The surface this nanobody covers on its target, a putative DNA binding protein from Enterobacterales, is built from several helices and their adjoining loops, with a mix of nonpolar and charged side chains. All structures here are modeled, and the binding effects estimated from them have not been tested by experiment.

Target sequence: MNPERLKSARKTAKLSQEKLGVMAGIDEATARSRVSQYEKGFHTPSFELVKKFAMILNVPECYFYIVDDVFAAAVLQMYYTHQVPFLQHPDYEKLKQAEKLVDQLQKLIVELTNNSLR

Starting nanobody: QVQLVESGGGLVQAGGSLKVSCAASGRTFGIGLMAWFRQAPGKEREFVSGIFRDGDAVYADSVKGRFTISRDNTKNTVSLQMDSLKPEDTAVYYCAAFRAPNPGYSPDDPPVYWGQGTQVTVSS

In silico complex, binder last:
Amino acid sequence: MNPERLKSARKTAKLSQEKLGVMAGIDEATARSRVSQYEKGFHTPSFELVKKFAMILNVPECYFYIVDDVFAAAVLQMYYTHQVPFLQHPDYEKLKQAEKLVDQLQKLIVELTNNSLR
Amino acid sequence: QVQLVESGGGLVQAGGSLKVSCAASGRTFGIGLMAWFRQAPGKEREFVSGIFRDGDAVYADSVKGRFTISRDNTKNTVSLQMDSLKPEDTAVYYCAAFRAPNPGYSPDDPPVYWGQGTQVTVSS
Repeated sequence: MNPERLKSARKTAKLSQEKLGVMAGIDEATARSRVSQYEKGFHTPSFELVKKFAMILNVPECYFYIVDDVFAAAVLQMYYTHQVPFLQHPDYEKLKQAEKLVDQLQKLIVELTNNSLR
Repeated sequence: QVQLVESGGGLVQAGGSLKVSCAASGRTFGIGLMAWFRQAPGKEREFVSGIFRDGDAVYADSVKGRFTISRDNTKNTVSLQMDSLKPEDTAVYYCAAFRAPNPGYSPDDPPVYWGQGTQVTVSS
């Protein structure tokens, strides 16, 4: 795990080391020191603990394993905006167009089939 | 969207017990952590207890051994049984739901959903 990713994500979430650790299930007596050691690279959290950190901090688990700072920032931006190309279905634009056409057809059908009870 | 509704707050004597519950509705599949926070007047909101989808429960030290969190995934409810209540437990208790990382969520969905809060008052 890249320790700077944990620290950066925690600061963005505005959580203390103690609060993050307690929320992730670390004993409160050691939560601050254990999270501090993870953020300094002295110890590596288990993958189960990393999954809890990712959930609490609202980052994808992969973020913690990216070495390059520019790529890590790009991954976060794609994650938050859902503009990651590999996550977009190839037919997404076709789906959007189909939804628009269905809406137009539904409006036309209502107009053509509307009765005098209105 | 996820809507959270708390219930079960009220007034209780010191040493007494109270149970608060939170019902989640809407798009609940992506909720990975349900939690209780509390805020006393003039204090910051603090973490009380949480329960992950797999049933792992976590507690702040101030409530360990006195409070018990449970989760019913079929009813999408989380409950906090509060025993041996003390005047310092007096606060507004908020239910919170943390979404799991999931590409199916809209960019407009918040990472954490909050309830309206329920008042718990412990008289001496």

Numbering runs sequentially along each chain, not by an antibody scheme. Replacements are always in the nanobody, and each candidate is compared with the baseline, the best design so far.

## Candidate 1

The starting nanobody has no reliable placement on the target, so its contacts are unknown. Will the target be bound less tightly after L33R in CDR1 and R99K in CDR3?

Yes, less tightly, by prediction. This candidate cannot be placed either, so no contact explains the loss.

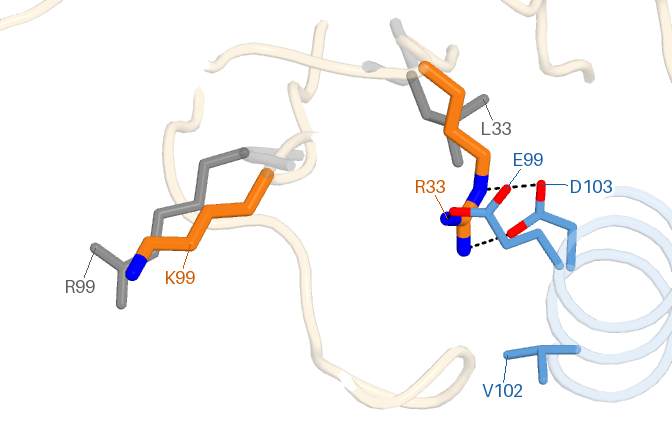
L33R and R99K near target E99, V102 and D103, with the old binder laid onto the new pose (old side chains gray, new ones orange, target residues blue). Each close-up shows one of several predicted models, with close polar atoms joined by dashes; the description keeps to bonds found in a majority of the models.

## Candidate 2

D56G removes a charge from CDR2, while P101K and S106D add two to CDR3. What's their effect on binding?

Negative, as computed. The binding position remains uncertain, as does the cause, and the starting design stays the baseline.

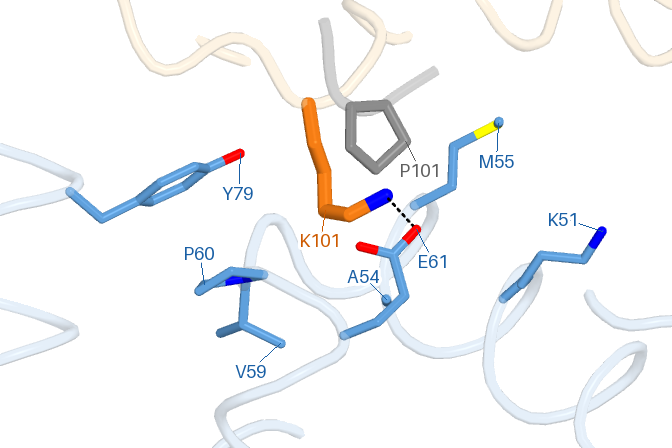
P101K near target A54, M55, E61 and Y79.

## Candidate 3

D56R reverses a CDR2 charge, and N102S and P107L alter CDR3. Do they make the nanobody a weaker binder?

Yes, it is predicted to be weaker. Neither version offers dependable contacts from which to read a reason.

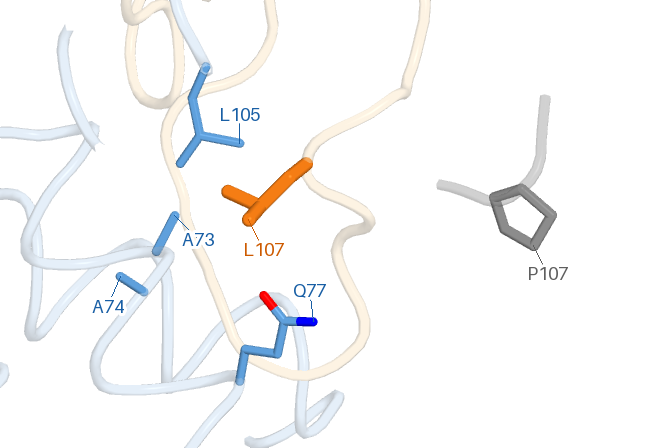
P107L near target A73, A74, Q77 and L105, with the old binder laid onto the new pose.

## Candidate 4

Will the target be held less tightly after G32D, V58T and P111L, one replacement in each CDR?

Yes, a looser hold is predicted. With the complex still undefined, the three effects cannot be separated.

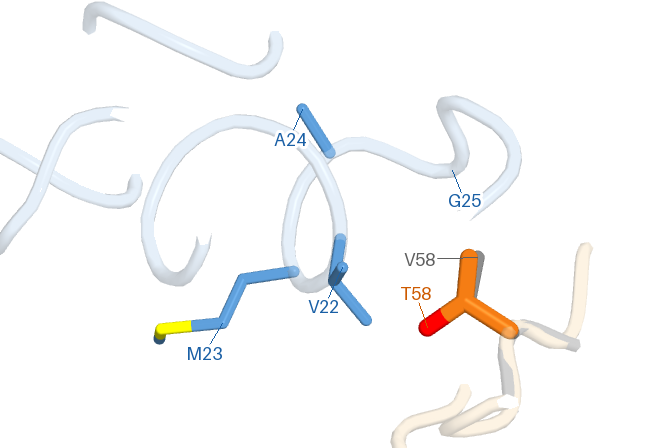
V58T near target V22 through G25, with the old binder laid onto the new pose.

## Candidate 5

F52W enlarges a CDR2 ring, and G104R gives CDR3 a long, positive side chain. Neither old residue has known contacts. What's the effect on binding?

Positive, and the predicted gain is large. The nanobody now takes a definite position. Its W52 hydrogen-bonds to the backbone of target M23 and lies against target K52, M55 and I56, while its R104 meets target L87. A broad ring plausibly suits that largely nonpolar patch, and losing glycine may steady CDR3, but neither replacement is tested alone. Both enter the baseline.

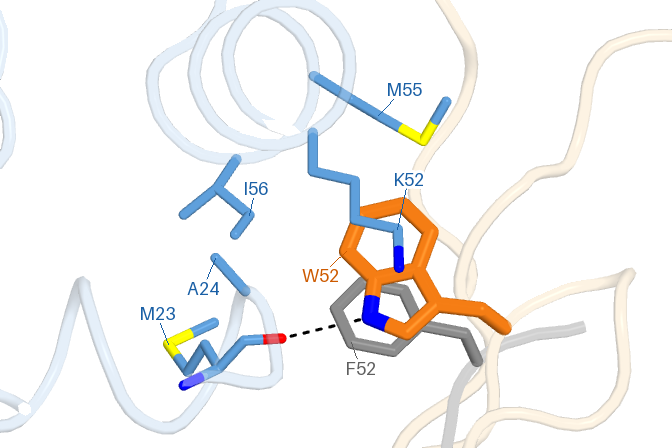
F52W among target M23, A24, K52, M55 and I56.

## Candidate 6

In CDR3, F98 rests on target M23, M55 and I56, and A100 grazes target M55. Do F98Y and A100F make a weaker binder?

Yes, a far weaker one in the model, with no trustworthy placement. A phenyl ring may not fit where alanine sits, although the added hydroxyl at binder position 98 is not tested separately.

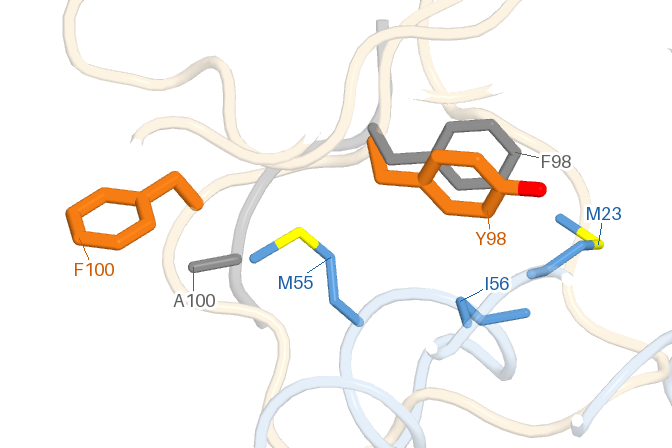
F98Y and A100F, laid onto the earlier pose, near target M23, M55 and I56.

## Candidate 7

Binder W52 bonds to the backbone of target M23 and touches target K52, M55 and I56. Binder V58 contacts target M23 and G25, and binder F98 covers target M23, M55 and I56. Will the target be bound less tightly after W52F, V58T and F98Y?

No, more tightly, by prediction, and all three are kept. Binder F52 gives up the hydrogen bond and sits against target A24, K52 and M55, while binder Y98 keeps the old ring's partners. Binder T58 still touches target M23 and hydrogen-bonds to the backbone of target V22. Threonine is shaped like valine but carries a hydroxyl, which may suit a spot offering both a nonpolar side chain and accessible backbone.

In the framework, F47 now meets target V22, and D61 gains a backbone hydrogen bond with target E28. In CDR3, P101 and P103 lose contacts with target P60 and H82, respectively. The gain may reflect this broader resettling.

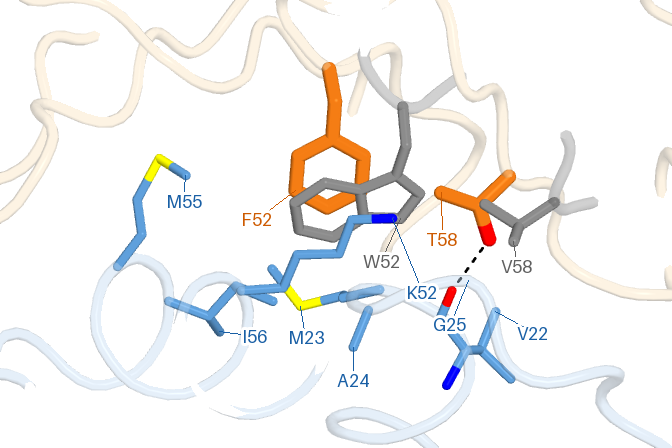
W52F and V58T near target V22, M23, A24, K52 and M55.

## Candidate 8

In CDR2, R53 has no lasting contact. In CDR3, P103 leans on target L87, and Y105 makes a backbone hydrogen bond with target H82. What's the effect of R53Q, P103A and Y105V?

Positive, as modeled, so this becomes the baseline. Binder V105 rests against target Y92, while Q53 and A103 find no regular partner. Binder R104 leaves target L87 to lie against target Y79 and bond to its backbone. Binder L33 gains target I56, and binder F52 loses target M55. Changing both neighbors of R104 may let CDR3 settle better, though no single replacement can be credited.

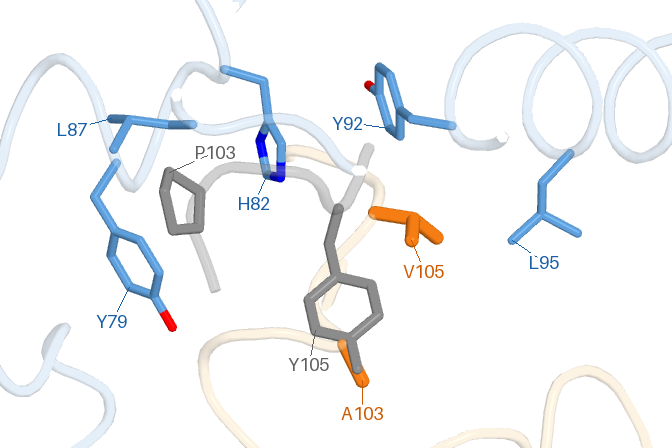
Y105V and P103A near target Y79, H82, L87 and Y92.

## Candidate 9

Binder L33 touches target I56, binder F52 meets target A24 and K52, and binder S106 in CDR3 brushes target H82 and Y92. Do L33Y, F52L and S106G weaken binding?

Yes, greatly, in a prediction that no longer settles on a pose. Crowding by tyrosine, loss of the CDR2 ring and a floppier CDR3 are all possible causes.

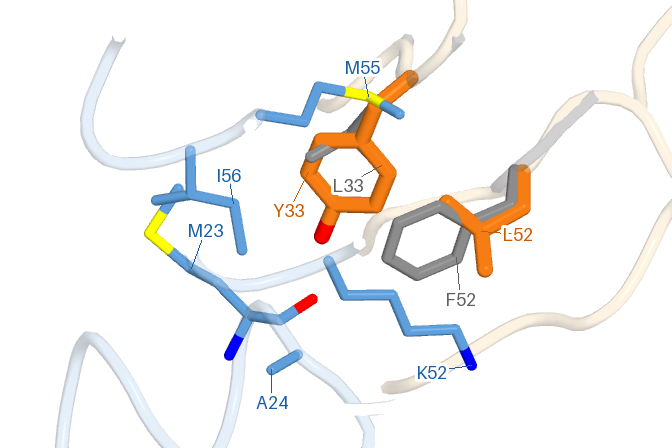
L33Y and F52L, laid onto the earlier pose, near target A24, K52 and I56.

## Candidate 10

Binder R104 lies along target Y79, Y80 and H82, with hydrogen bonds involving backbone at each. Binder V105 touches target Y92, and binder F52 touches target A24 and K52. Will the target be bound less tightly after F52I, R104G and V105L?

Yes, far less tightly is the prediction, and no clear complex emerges. Glycine cannot reproduce arginine's side-chain contacts, a likely cost, but the other replacements may contribute.

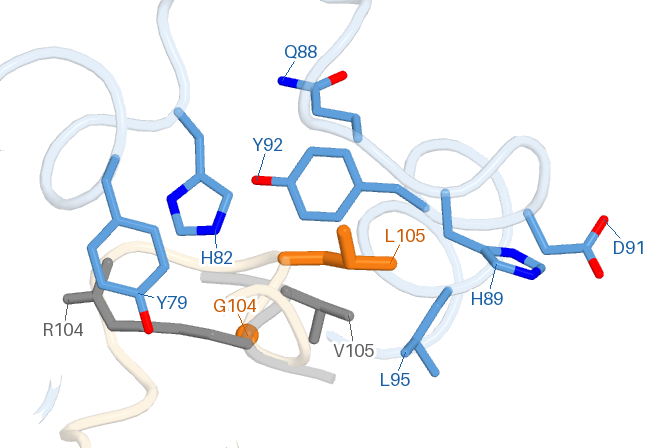
R104G and V105L, laid onto the earlier pose, near target Y79, H82 and Y92.

## Candidate 11

In CDR1, R27 contacts target E99. In CDR2, F52 rests on target A24 and K52, and D56 forms a salt bridge with that same lysine. What's the effect of R27K, F52W and D56W?

Negative, by a wide computed margin. The nanobody adopts a different pose: its W52 meets target F86 and H89, its W56 meets target Q88, H89 and P90, and its K27 has no stable partner. Since candidate 5 accommodates W52, losing the salt bridge to a bulky ring is a likelier, though unproven, cause.

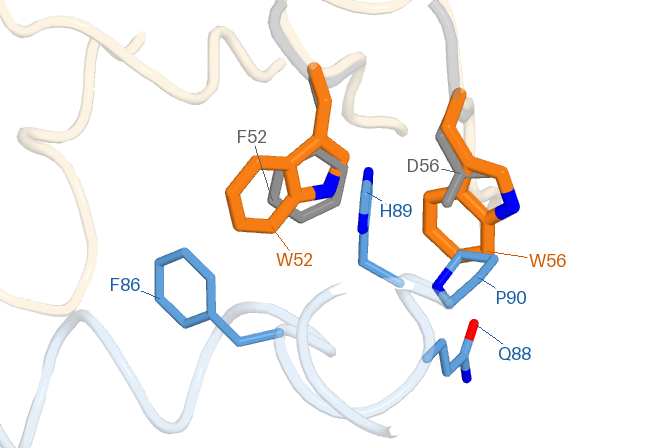
F52W and D56W near target F86, Q88, H89 and P90, with the old binder laid onto the new pose.

## Candidate 12

Binder L33 reaches target I56, while binder S106 only skims target H82 and Y92. Do L33V and S106Q make a weaker binder?

Yes, a much weaker one is predicted, and its position is uncertain. Valine may be too short to reach the isoleucine, or glutamine too large for serine's place.

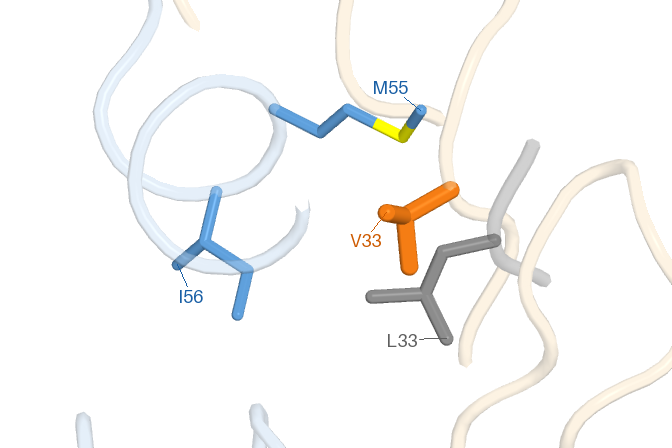
L33V near target M55 and I56.

## Candidate 13

Binder P101 nestles against target A54, M55, E61 and Y79, and binder S106 lightly touches target H82 and Y92. Will the hold on the target loosen after P101V and S106I?

Yes, sharply, according to the model, which yields no reliable contacts. Proline's ring may both fit the surface and fix the shape of CDR3, and two branched side chains could distort that loop.

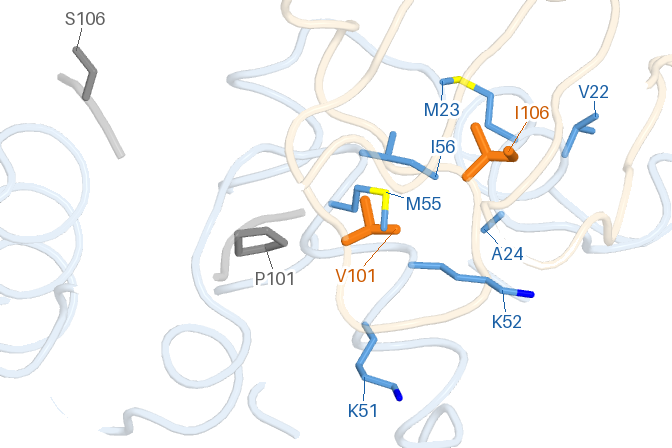
P101V and S106I, laid onto the earlier pose, with target M23, K52, M55 and I56.

## Candidate 14

Binder R27 meets target E99, binder L33 meets target I56, and binder S106 grazes target H82 and Y92. How do R27H, L33D and S106N affect binding?

Negatively, with a large predicted loss and no settled placement. Aspartate beside a nonpolar isoleucine probably pays a price for shedding water, and histidine gives up most of the positive charge near target E99.

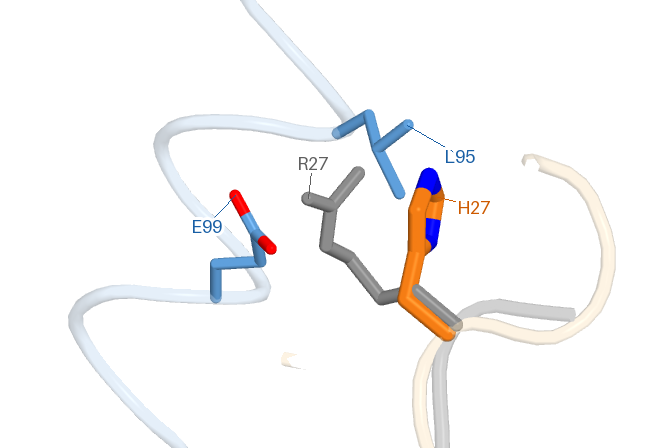
R27H, laid onto the earlier pose, near target L95 and E99.

## Candidate 15

Binder T58 bonds to the backbone of target V22 and touches target M23. Binder R27 contacts target E99, and binder R99 just reaches target M55. Do R27M, T58K and R99F make the nanobody weaker?

Yes, its computed binding is far weaker, and its pose becomes doubtful. Lysine is probably too long to mimic threonine's close fit, though removing two arginines may also matter.

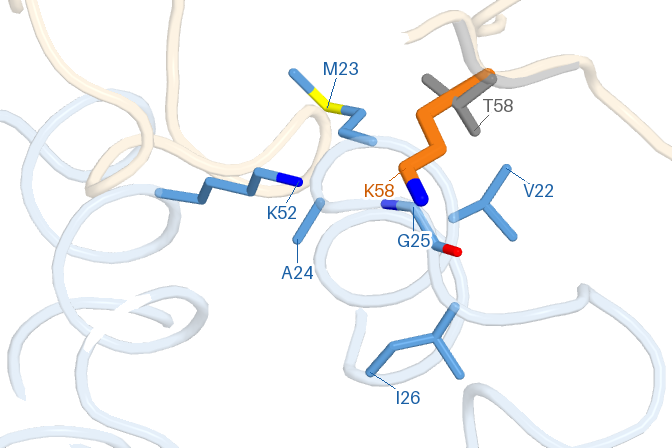
T58K, laid onto the earlier pose, near target V22, M23 and G25.

## Candidate 16

Binder R27 touches target E99, binder P101 sits on target A54, M55, E61 and Y79, and binder R104 engages target Y79, Y80 and H82. Will the target be bound less tightly after R27H, P101I and R104S?

Yes, much less tightly, by prediction. Binder H27 meets target K100, binder I101 keeps proline's partners except target Y79, and binder S104 hydrogen-bonds to target E99. Binder L33 loses target I56, and binder T58 slips from target V22 and M23 to G25. Releasing target Y79 may shift the whole interface, at a cost the new bond does not repay.

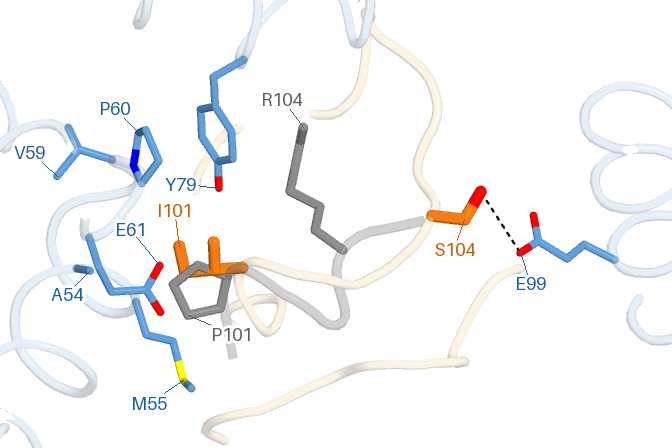
P101I and R104S near target A54, M55, E61, Y79 and E99.

## Candidate 17

Binder F52 contacts target A24 and K52, binder T58 engages target V22 and M23, and binder Y98 covers target M23, M55 and I56. What's the effect of F52Y, T58L and Y98W?

Strongly negative in the prediction, which gives no dependable pose. All three side chains grow, possibly overfilling the space around target M23, and leucine lacks threonine's hydrogen-bonding hydroxyl.

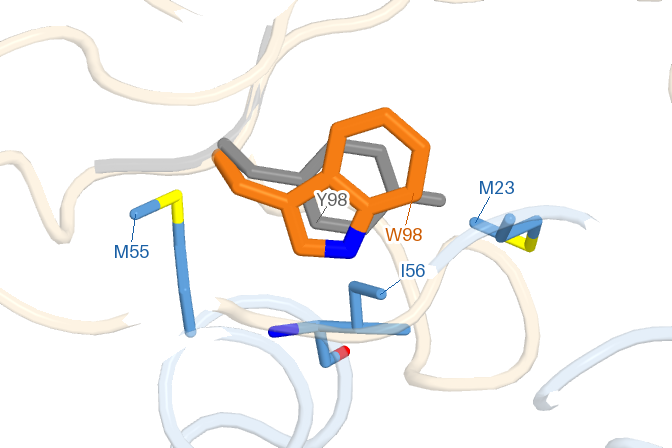
Y98W, laid onto the earlier pose, near target M23, M55 and I56.

## What the target favors

Candidate 8 is the best design overall, predicted to bind far better than the start. It carries R53Q, V58T, F98Y, P103A, G104R and Y105V.

Final sequence: QVQLVESGGGLVQAGGSLKVSCAASGRTFGIGLMAWFRQAPGKEREFVSGIFQDGDATYADSVKGRFTISRDNTKNTVSLQMDSLKPEDTAVYYCAAYRAPNARVSPDDPPVYWGQGTQVTVSS

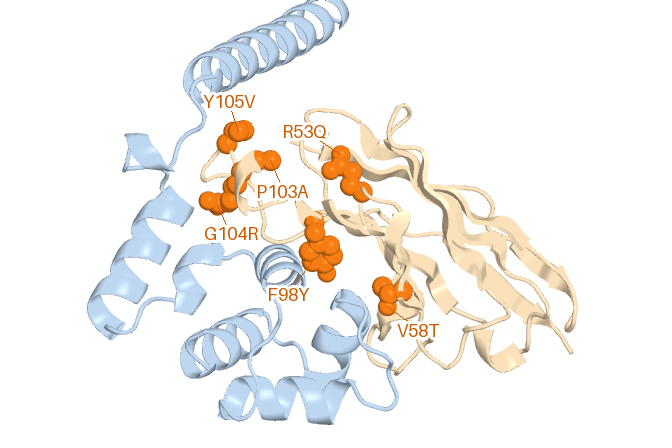
The whole final complex, with the target pale blue, the binder pale orange and side chains that differ from the start as orange spheres.

The predictions favor a closely fitted nonpolar cover for target V22, M23, A24, M55 and I56. The nanobody supplies it with L33, the rings of F52 and Y98, and framework F37 and F47. Polar partners surround this patch: binder T58 offers a small hydrogen-bonding side chain to the backbone of target V22, while binder D56 and K64 form salt bridges with target K52 and D27, respectively.

In CDR3, the favored arrangement has a proline at 101 against target M55 and Y79, an arginine at 104 reaching the backbone of target Y79 and Y80, and a compact valine at 105 on target Y92.

The predictions disfavor candidates that replace binder L33, P101 or R104, remove the ring at 52 or the acid at 56, or add bulk at 58 or 100. Every candidate altering binder S106 also fares worse, despite its slight contact. Because the replacements always come in groups, these preferences are inferences from combinations.